Editing a minibinder against an Actinomycetes protein

The target is an unannotated protein from an Actinomycetes bacterium, and the sequence used here may be just one domain of it.

Target sequence: MQIPSVVPQATLVSRFPTSDMDLAFVVPEEVSAESVRATILQATPTDQQSGWVAAQVELFDVFRSEQLGLGLKSLAFSLRFQAFDRTLTDEEVTEVRLKIIDAVEQQHRGHLRS

Starting binder, 67 residues: DDPFSPEELERLRQYVKENPERHIRSVGRRLAFRLRNFPEFAEVFNSLSPEDKEVVLEVIRRALAAQ

In silico complex, binder last:
Amino acid sequence: MQIPSVVPQATLVSRFPTSDMDLAFVVPEEVSAESVRATILQATPTDQQSGWVAAQVELFDVFRSEQLGLGLKSLAFSLRFQAFDRTLTDEEVTEVRLKIIDAVEQQHRGHLRS
Amino acid sequence: DDPFSPEELERLRQYVKENPERHIRSVGRRLAFRLRNFPEFAEVFNSLSPEDKEVVLEVIRRALAAQ
Repeated sequence: MQIPSVVPQATLVSRFPTSDMDLAFVVPEEVSAESVRATILQATPTDQQSGWVAAQVELFDVFRSEQLGLGLKSLAFSLRFQAFDRTLTDEEVTEVRLKIIDAVEQQHRGHLRS
Repeated sequence: DDPFSPEELERLRQYVKENPERHIRSVGRRLAFRLRNFPEFAEVFNSLSPEDKEVVLEVIRRALAAQ
């Protein structure tokens, strides 16, 4: 059955399990959490043939301490990935993780904490 | 700044008592993540009374059980 109106990609639901991870980045105070979240979303591969669904990315912690350093903060994100047509493999998830880390480090002078 | 101020601990006790599944999962995840990744946070946790430690641990346990 063809659906005449396009359902926005963000509303599509996969029947396959999510692959979940937490990432924390230490960034300068002036870097907004939303800008990092946007970078993470943009680094998620979009591949029509693979059927990737856009990642769900949620900030769950902002942490500051003297030990982190003056003018720095830790932003912790919960990431959930899934495809429409399969369970993502460990290799696929690892590749996306590395792309995300590289993008945040390059765009925001961020450093992965965990 | 004291991450386990009396106000924060009372908030955690209310979460345990009321059992708000979504909030306990969120708060417990944050606490567990901080304990694992920030030694200065773990030091403050380790200095808590046994009673206060148990409140923190119960929130974490419930968050892990909700997975």

The site centers on the target's beta strands, which present nonpolar A24, F60, F63 and A76 alongside acidic D22 and D61. Nearby are a helical stretch from E66 to L68 and loops carrying S65, R113 and S114.

All structures and outcomes here come from computation, and none from measurement. Each candidate is made by editing the incumbent, the best design so far, and is compared with it.

What does F38E do in the loop after the binder's second helix?

Prediction: It is expected to hurt badly. Binder F38 nestles against target F63, L68, S74 and R113, whereas the glutamate version has no reliable placement on the target. A charged carboxylate is probably a poor substitute for a ring among these partly nonpolar neighbors, even with an arginine nearby. The starting design remains the incumbent.

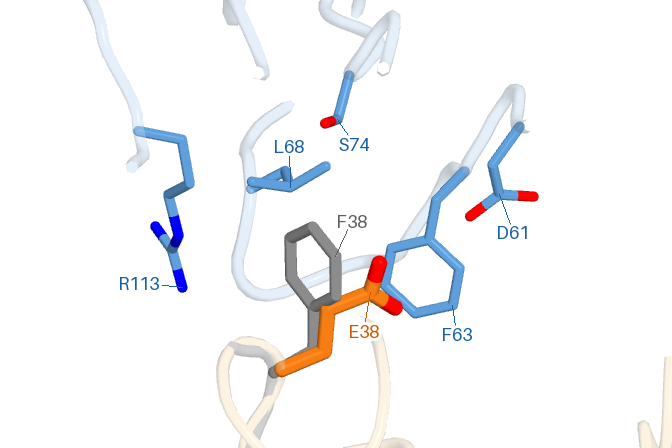
F38E is overlaid on the earlier pose, with the old side chain gray, the new one orange, and target D61, F63, L68, S74 and R113 blue. Here and below, any dashes link polar atoms that lie close in one sampled model; only those that persist from model to model count as bonds in the text.

How does F33Q, in the second helix, fare?

Prediction: Predicted binding is greatly reduced. The original ring lies against target A24, F60 and A76, and with glutamine the bound arrangement becomes uncertain. Small alanines leave room for a bulky hydrophobic group, and a polar amide likely gains little there in return for shedding water. F33 stays.

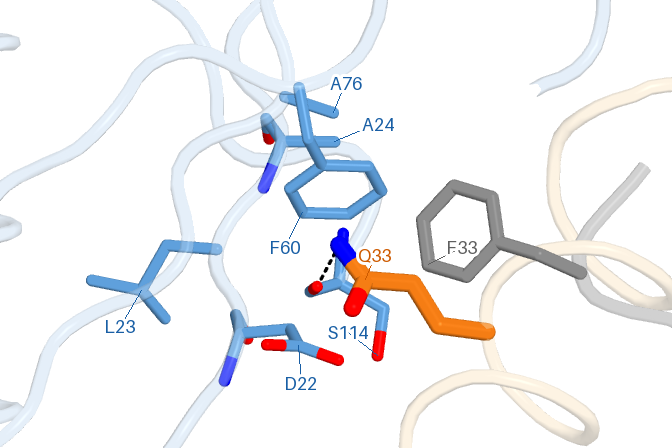
F33Q is shown with target D22, L23, A24, F60, A76 and S114.

What follows from R34Y, one position along the helix?

Prediction: The edit is computed to be highly unfavorable. Binder R34 rests against target D61 and F63, forms a salt bridge with D61 and hydrogen-bonds to the V62 backbone. The candidate yields no trustworthy complex, plausibly because tyrosine lacks both the positive charge and the flexible reach of arginine. R34 is retained.

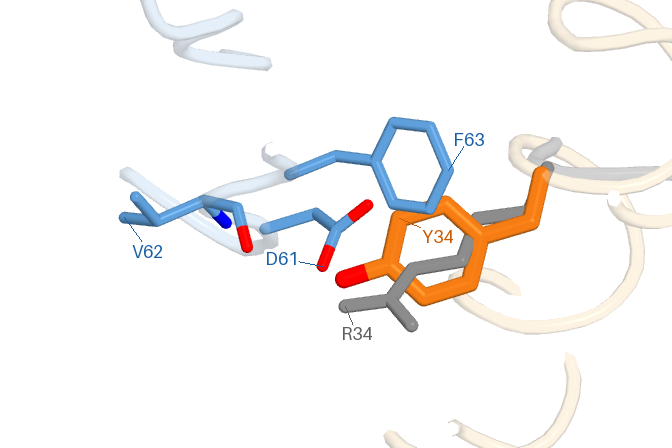
R34Y is overlaid on the earlier pose beside target D61, V62 and F63.

How does F33S compare with the incumbent?

Prediction: It is expected to hurt severely. No dependable binding mode emerges once serine replaces the ring that covers target A24, F60 and A76. Serine and glutamine differ in size but are both polar, which suggests that this patch needs hydrophobic cover. The edit is dropped.

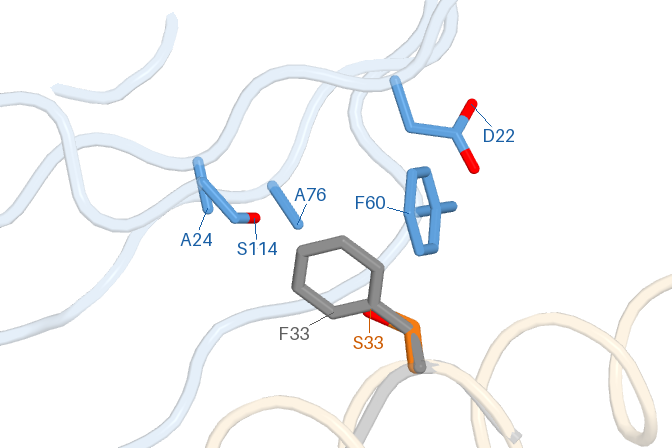
F33S is overlaid on the earlier pose with target D22, A24, F60, A76 and S114.

What is the effect of N37I, at the end of the second helix?

Prediction: Predicted binding is improved. Binder N37 meets target R113 through a backbone hydrogen bond, while I37 instead leans against R113 and S114. The branched hydrocarbon may fit this loop better, since arginine offers a nonpolar stem as well as a charged tip. This candidate becomes the incumbent.

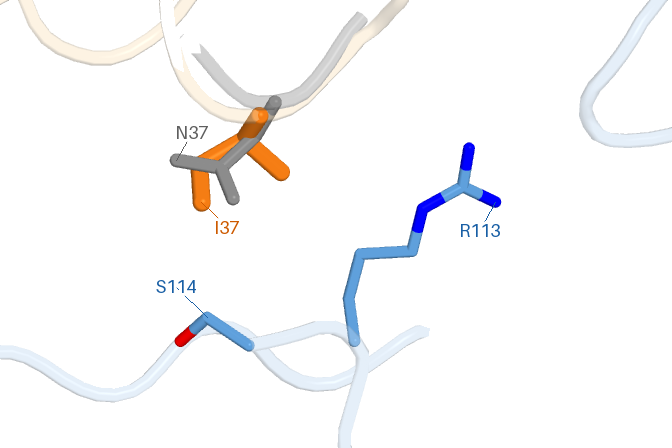
N37I is shown beside target R113 and S114.

What happens with R30T/F41N, in the second and third helices?

Prediction: The pair is computed to be strongly unfavorable. In the incumbent, R30 lies along target F60 and D61, and F41 touches target F63. The edited binder cannot be positioned with confidence. Threonine's shorter reach, the loss of an aromatic ring, or both could be responsible. Neither edit is kept.

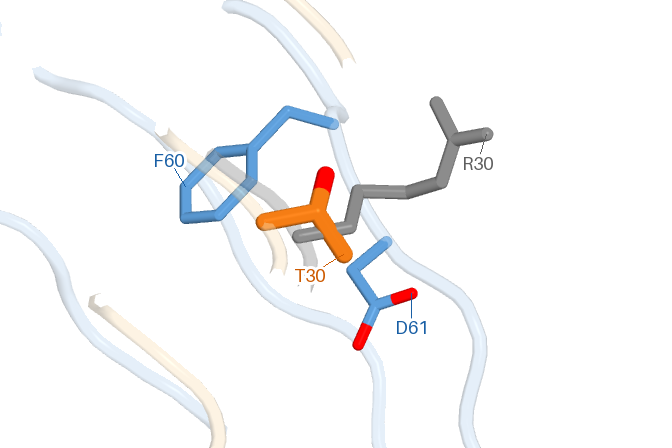
R30T is shown with target F60 and D61.

What does R29K, exchanging one positive residue for another in the second helix, do?

Prediction: It is expected to help greatly. Lysine preserves arginine's salt bridge with target D22, its contact with F60 and its hydrogen bond to S78. What disappears is the close approach to target R80, another positive charge. Relief of that repulsion may explain the gain, although the change in contacts is small for so large an effect. The incumbent now carries R29K/N37I.

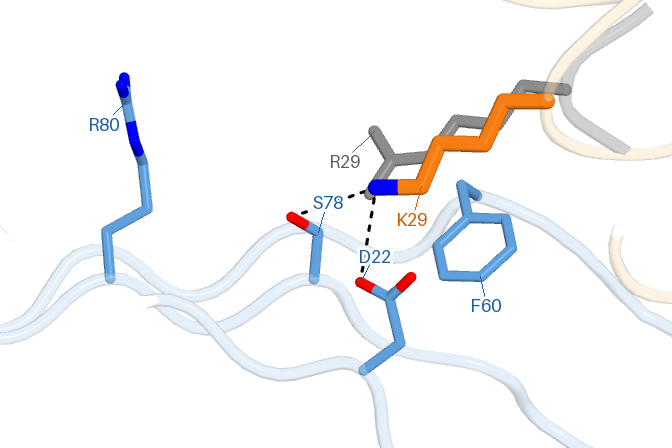
R29K is shown among target D22, F60, S78 and R80.

How does K29R/F41Y fare?

Prediction: Predicted binding is sharply reduced. R29 has the same partners as K29, target D22, F60 and S78, and Y41 still touches target F63, so the contacts do not explain the drop. No close approach to target R80 appears this time, which leaves the repulsion idea tentative. The preceding comparison suggests that restoring arginine could be enough to cause the loss, so the effect of the tyrosine hydroxyl is unresolved. Both edits are discarded.

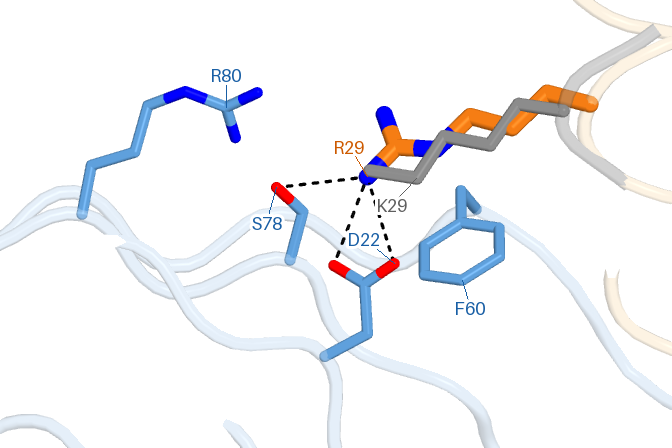
K29R is shown among target D22, F60, S78 and R80.

What about K29Y on its own?

Prediction: This edit is computed to be very unfavorable. Lysine engages target D22, F60 and S78, but the tyrosine candidate has no well-defined bound position. Although a ring could in principle lie against F60, it cannot form a salt bridge with D22, and that is a likely cost. K29 stays.

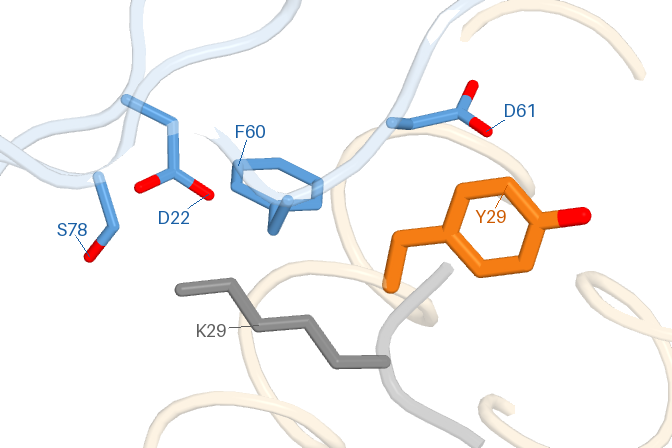
K29Y is shown with target D22, F60, D61 and S78.

What does F33L, an aliphatic replacement for the ring, change?

Prediction: It is expected to hurt. In the incumbent, F33 spans target D22, A24, F60 and A76, while leucine reaches only F60. The penalty is milder than those seen earlier with glutamine and serine, suggesting that hydrophobicity does part of the job and the breadth of the ring does the rest. The incumbent keeps F33.

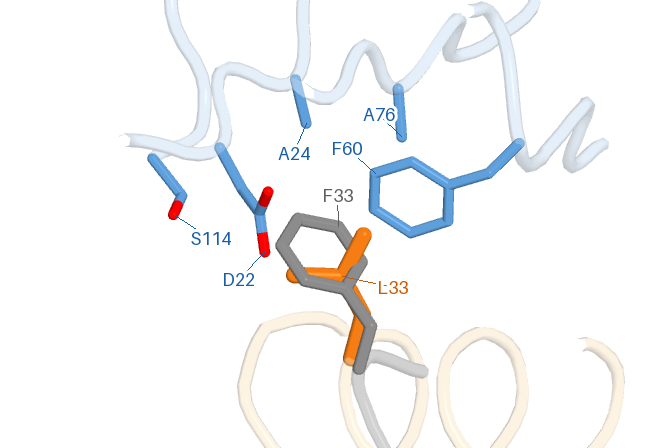
F33L is shown with target D22, A24, F60, A76 and S114.

How does V44A, in the third helix, compare?

Prediction: Predicted binding is essentially unchanged. Neither valine nor alanine makes lasting contact with the target, which probably explains why trimming this side chain matters so little. The edit is not carried forward.

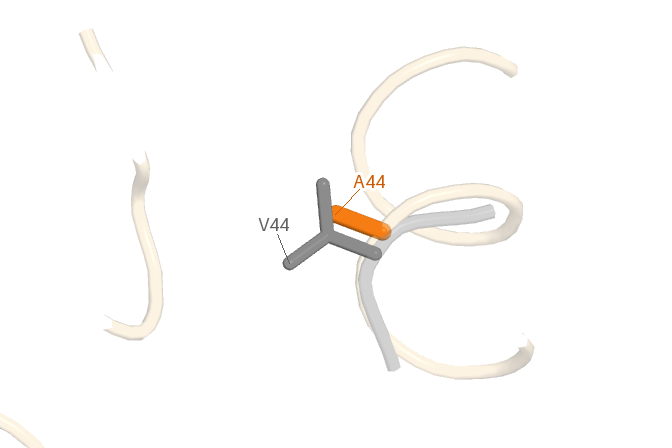
V44A is shown with no target residue near enough to draw.

What is the effect of F38L, in the loop between the second and third helices?

Prediction: It is computed to be strongly unfavorable. Leucine touches target F63, S74 and R113, just as F38 does in the incumbent, but binder E40 changes partners. It loses its contacts with target F63 and S65, including the S65 hydrogen bond, and instead meets L68 and forms a salt bridge with R113. The ring may therefore set the local geometry in a way that neither leucine nor glutamate reproduces. F38 is retained.

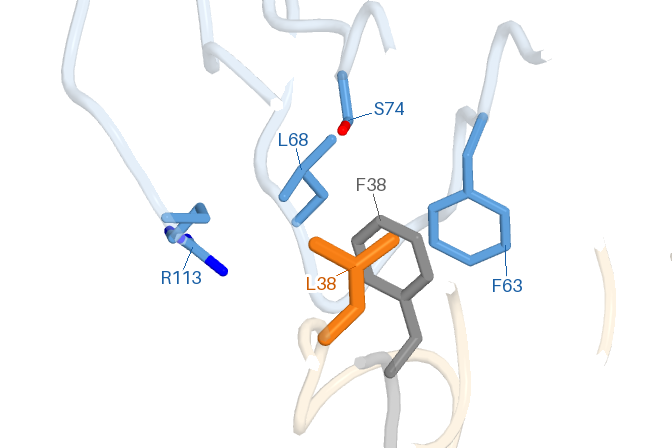
F38L is shown with target F63, L68, S74 and R113.

What happens with L31F, in the second helix?

Prediction: The edit is computed to be about neutral. Although its neighbor R30 belongs to the interface, binder position 31 has no consistent target partner as either leucine or phenylalanine. The added ring presumably has nothing on the target to cover, and the incumbent stands.

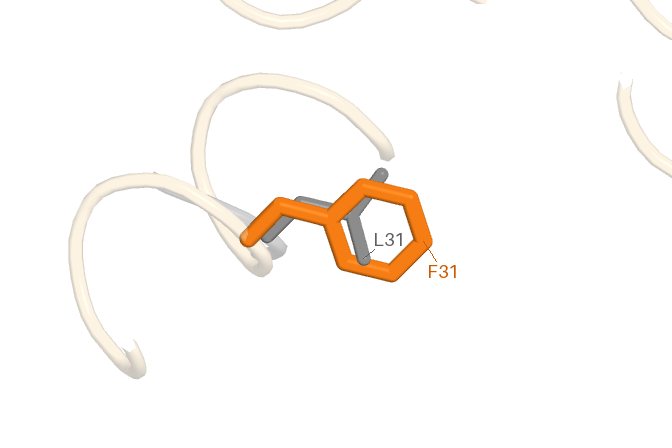
L31F is shown with no target residue within drawing range.

What does P3F/E8V do, in the N-terminal loop and first helix?

Prediction: Together the edits are expected to help. P3 has no persistent target contact, but F3 settles against target F63 and S65. Binder D1 also reaches S65 and hydrogen-bonds to the backbone of target E66, though this brings like charges close, and binder F33 loses touch with target D22. Position 8 stays out of the interface before and after. The added surface around F3 is a plausible source of the gain, but neither edit is tested alone. Both enter the incumbent.

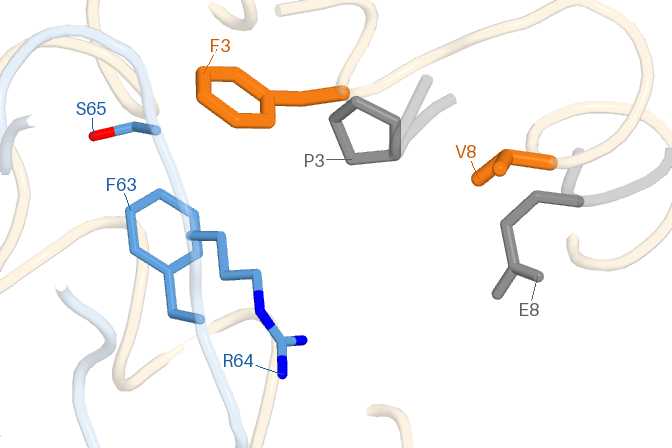
P3F/E8V is shown with target F63, R64 and S65.

How does R34E/E40M, in the second and third helices, fare?

Prediction: Predicted binding is reduced. E34 still touches target D61 and F63, but the D61 salt bridge gives way to neighboring negative charges, and the hydrogen bond to the V62 backbone is lost. M40 keeps contact with target F63 and Q67 while giving up S65 and its hydrogen bond. Meanwhile, binder D1 gains a hydrogen bond to S65 and eases away from the charge of E66. Both edits remove polar interactions, so either could contribute, and neither is adopted.

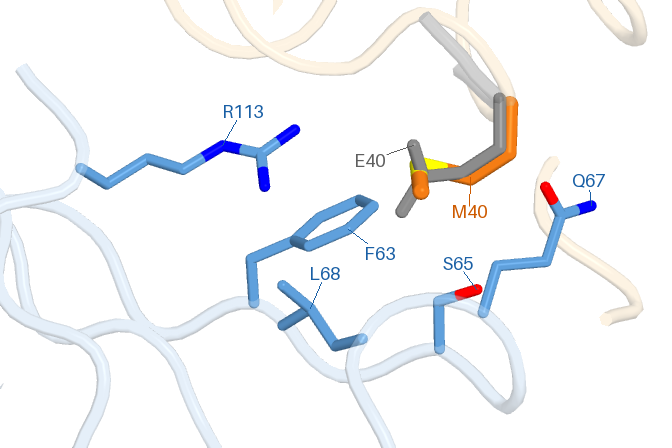
E40M is shown with target F63, S65, Q67, L68 and R113.

What follows from K29V/F41V?

Prediction: The combination is expected to hurt greatly. In this incumbent, K29 pairs with target D22 and touches F60, while F41 meets target F63. With the valines, the binder's placement is unreliable. Valine is short and uncharged, so it probably replaces neither the salt bridge nor the ring contact, although the two effects cannot be separated. The incumbent is kept.

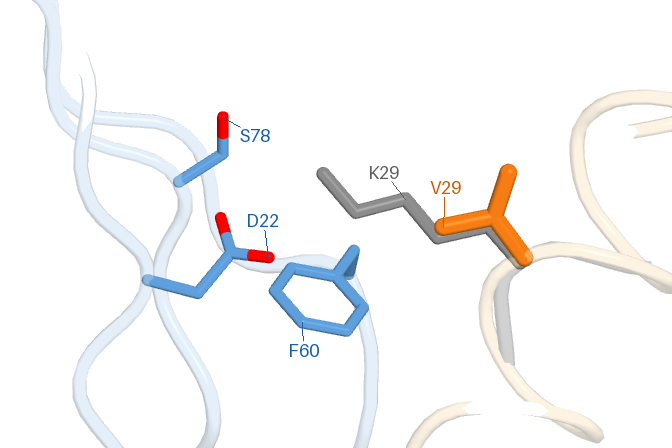
K29V is overlaid on the earlier pose beside target D22, F60 and S78.

The best design overall carries P3F/E8V/R29K/N37I. Its predicted binding is greatly improved over the start, and its interface is modelled with confidence.

Final sequence: DDFFSPEVLERLRQYVKENPERHIRSVGKRLAFRLRIFPEFAEVFNSLSPEDKEVVLEVIRRALAAQ

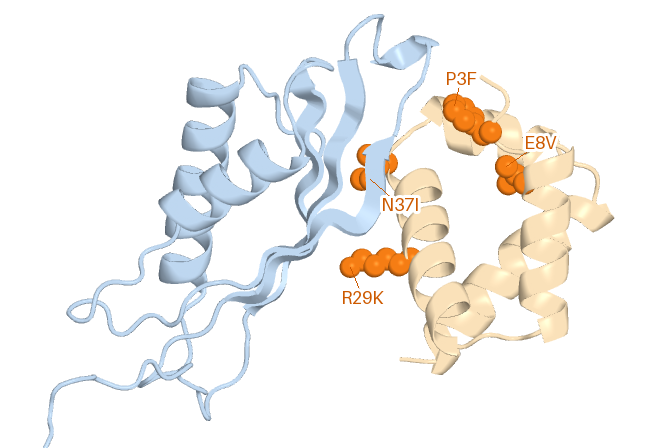
The whole final complex shows the target in pale blue and the binder in pale orange, with side chains that differ from the start as orange spheres.

The predictions favor a binder that covers this target's nonpolar surface with rings and meets the acidic residues of its strands with positive charges. Phenylalanine is the best residue tried at binder position 33, over target A24, F60 and A76, and at position 38, against F63, S74 and R113. Lysine is preferred to arginine or tyrosine at position 29, opposite target D22, and arginine suits position 34, opposite D61 and the V62 backbone. Nonpolar isoleucine is favored over asparagine at position 37, beside target R113 and S114.

Support for other positions comes only from paired edits. These favor keeping binder R30 beside target D61, the rings of F3 and F41 against target F63, and E40 within hydrogen-bonding reach of target S65.

The predictions argue against polar residues or even leucine at binder positions 33 and 38, and against removing the positive charge at 29 or 34. The edits tried at 31 and 44, which lack steady target partners, are expected to make little difference.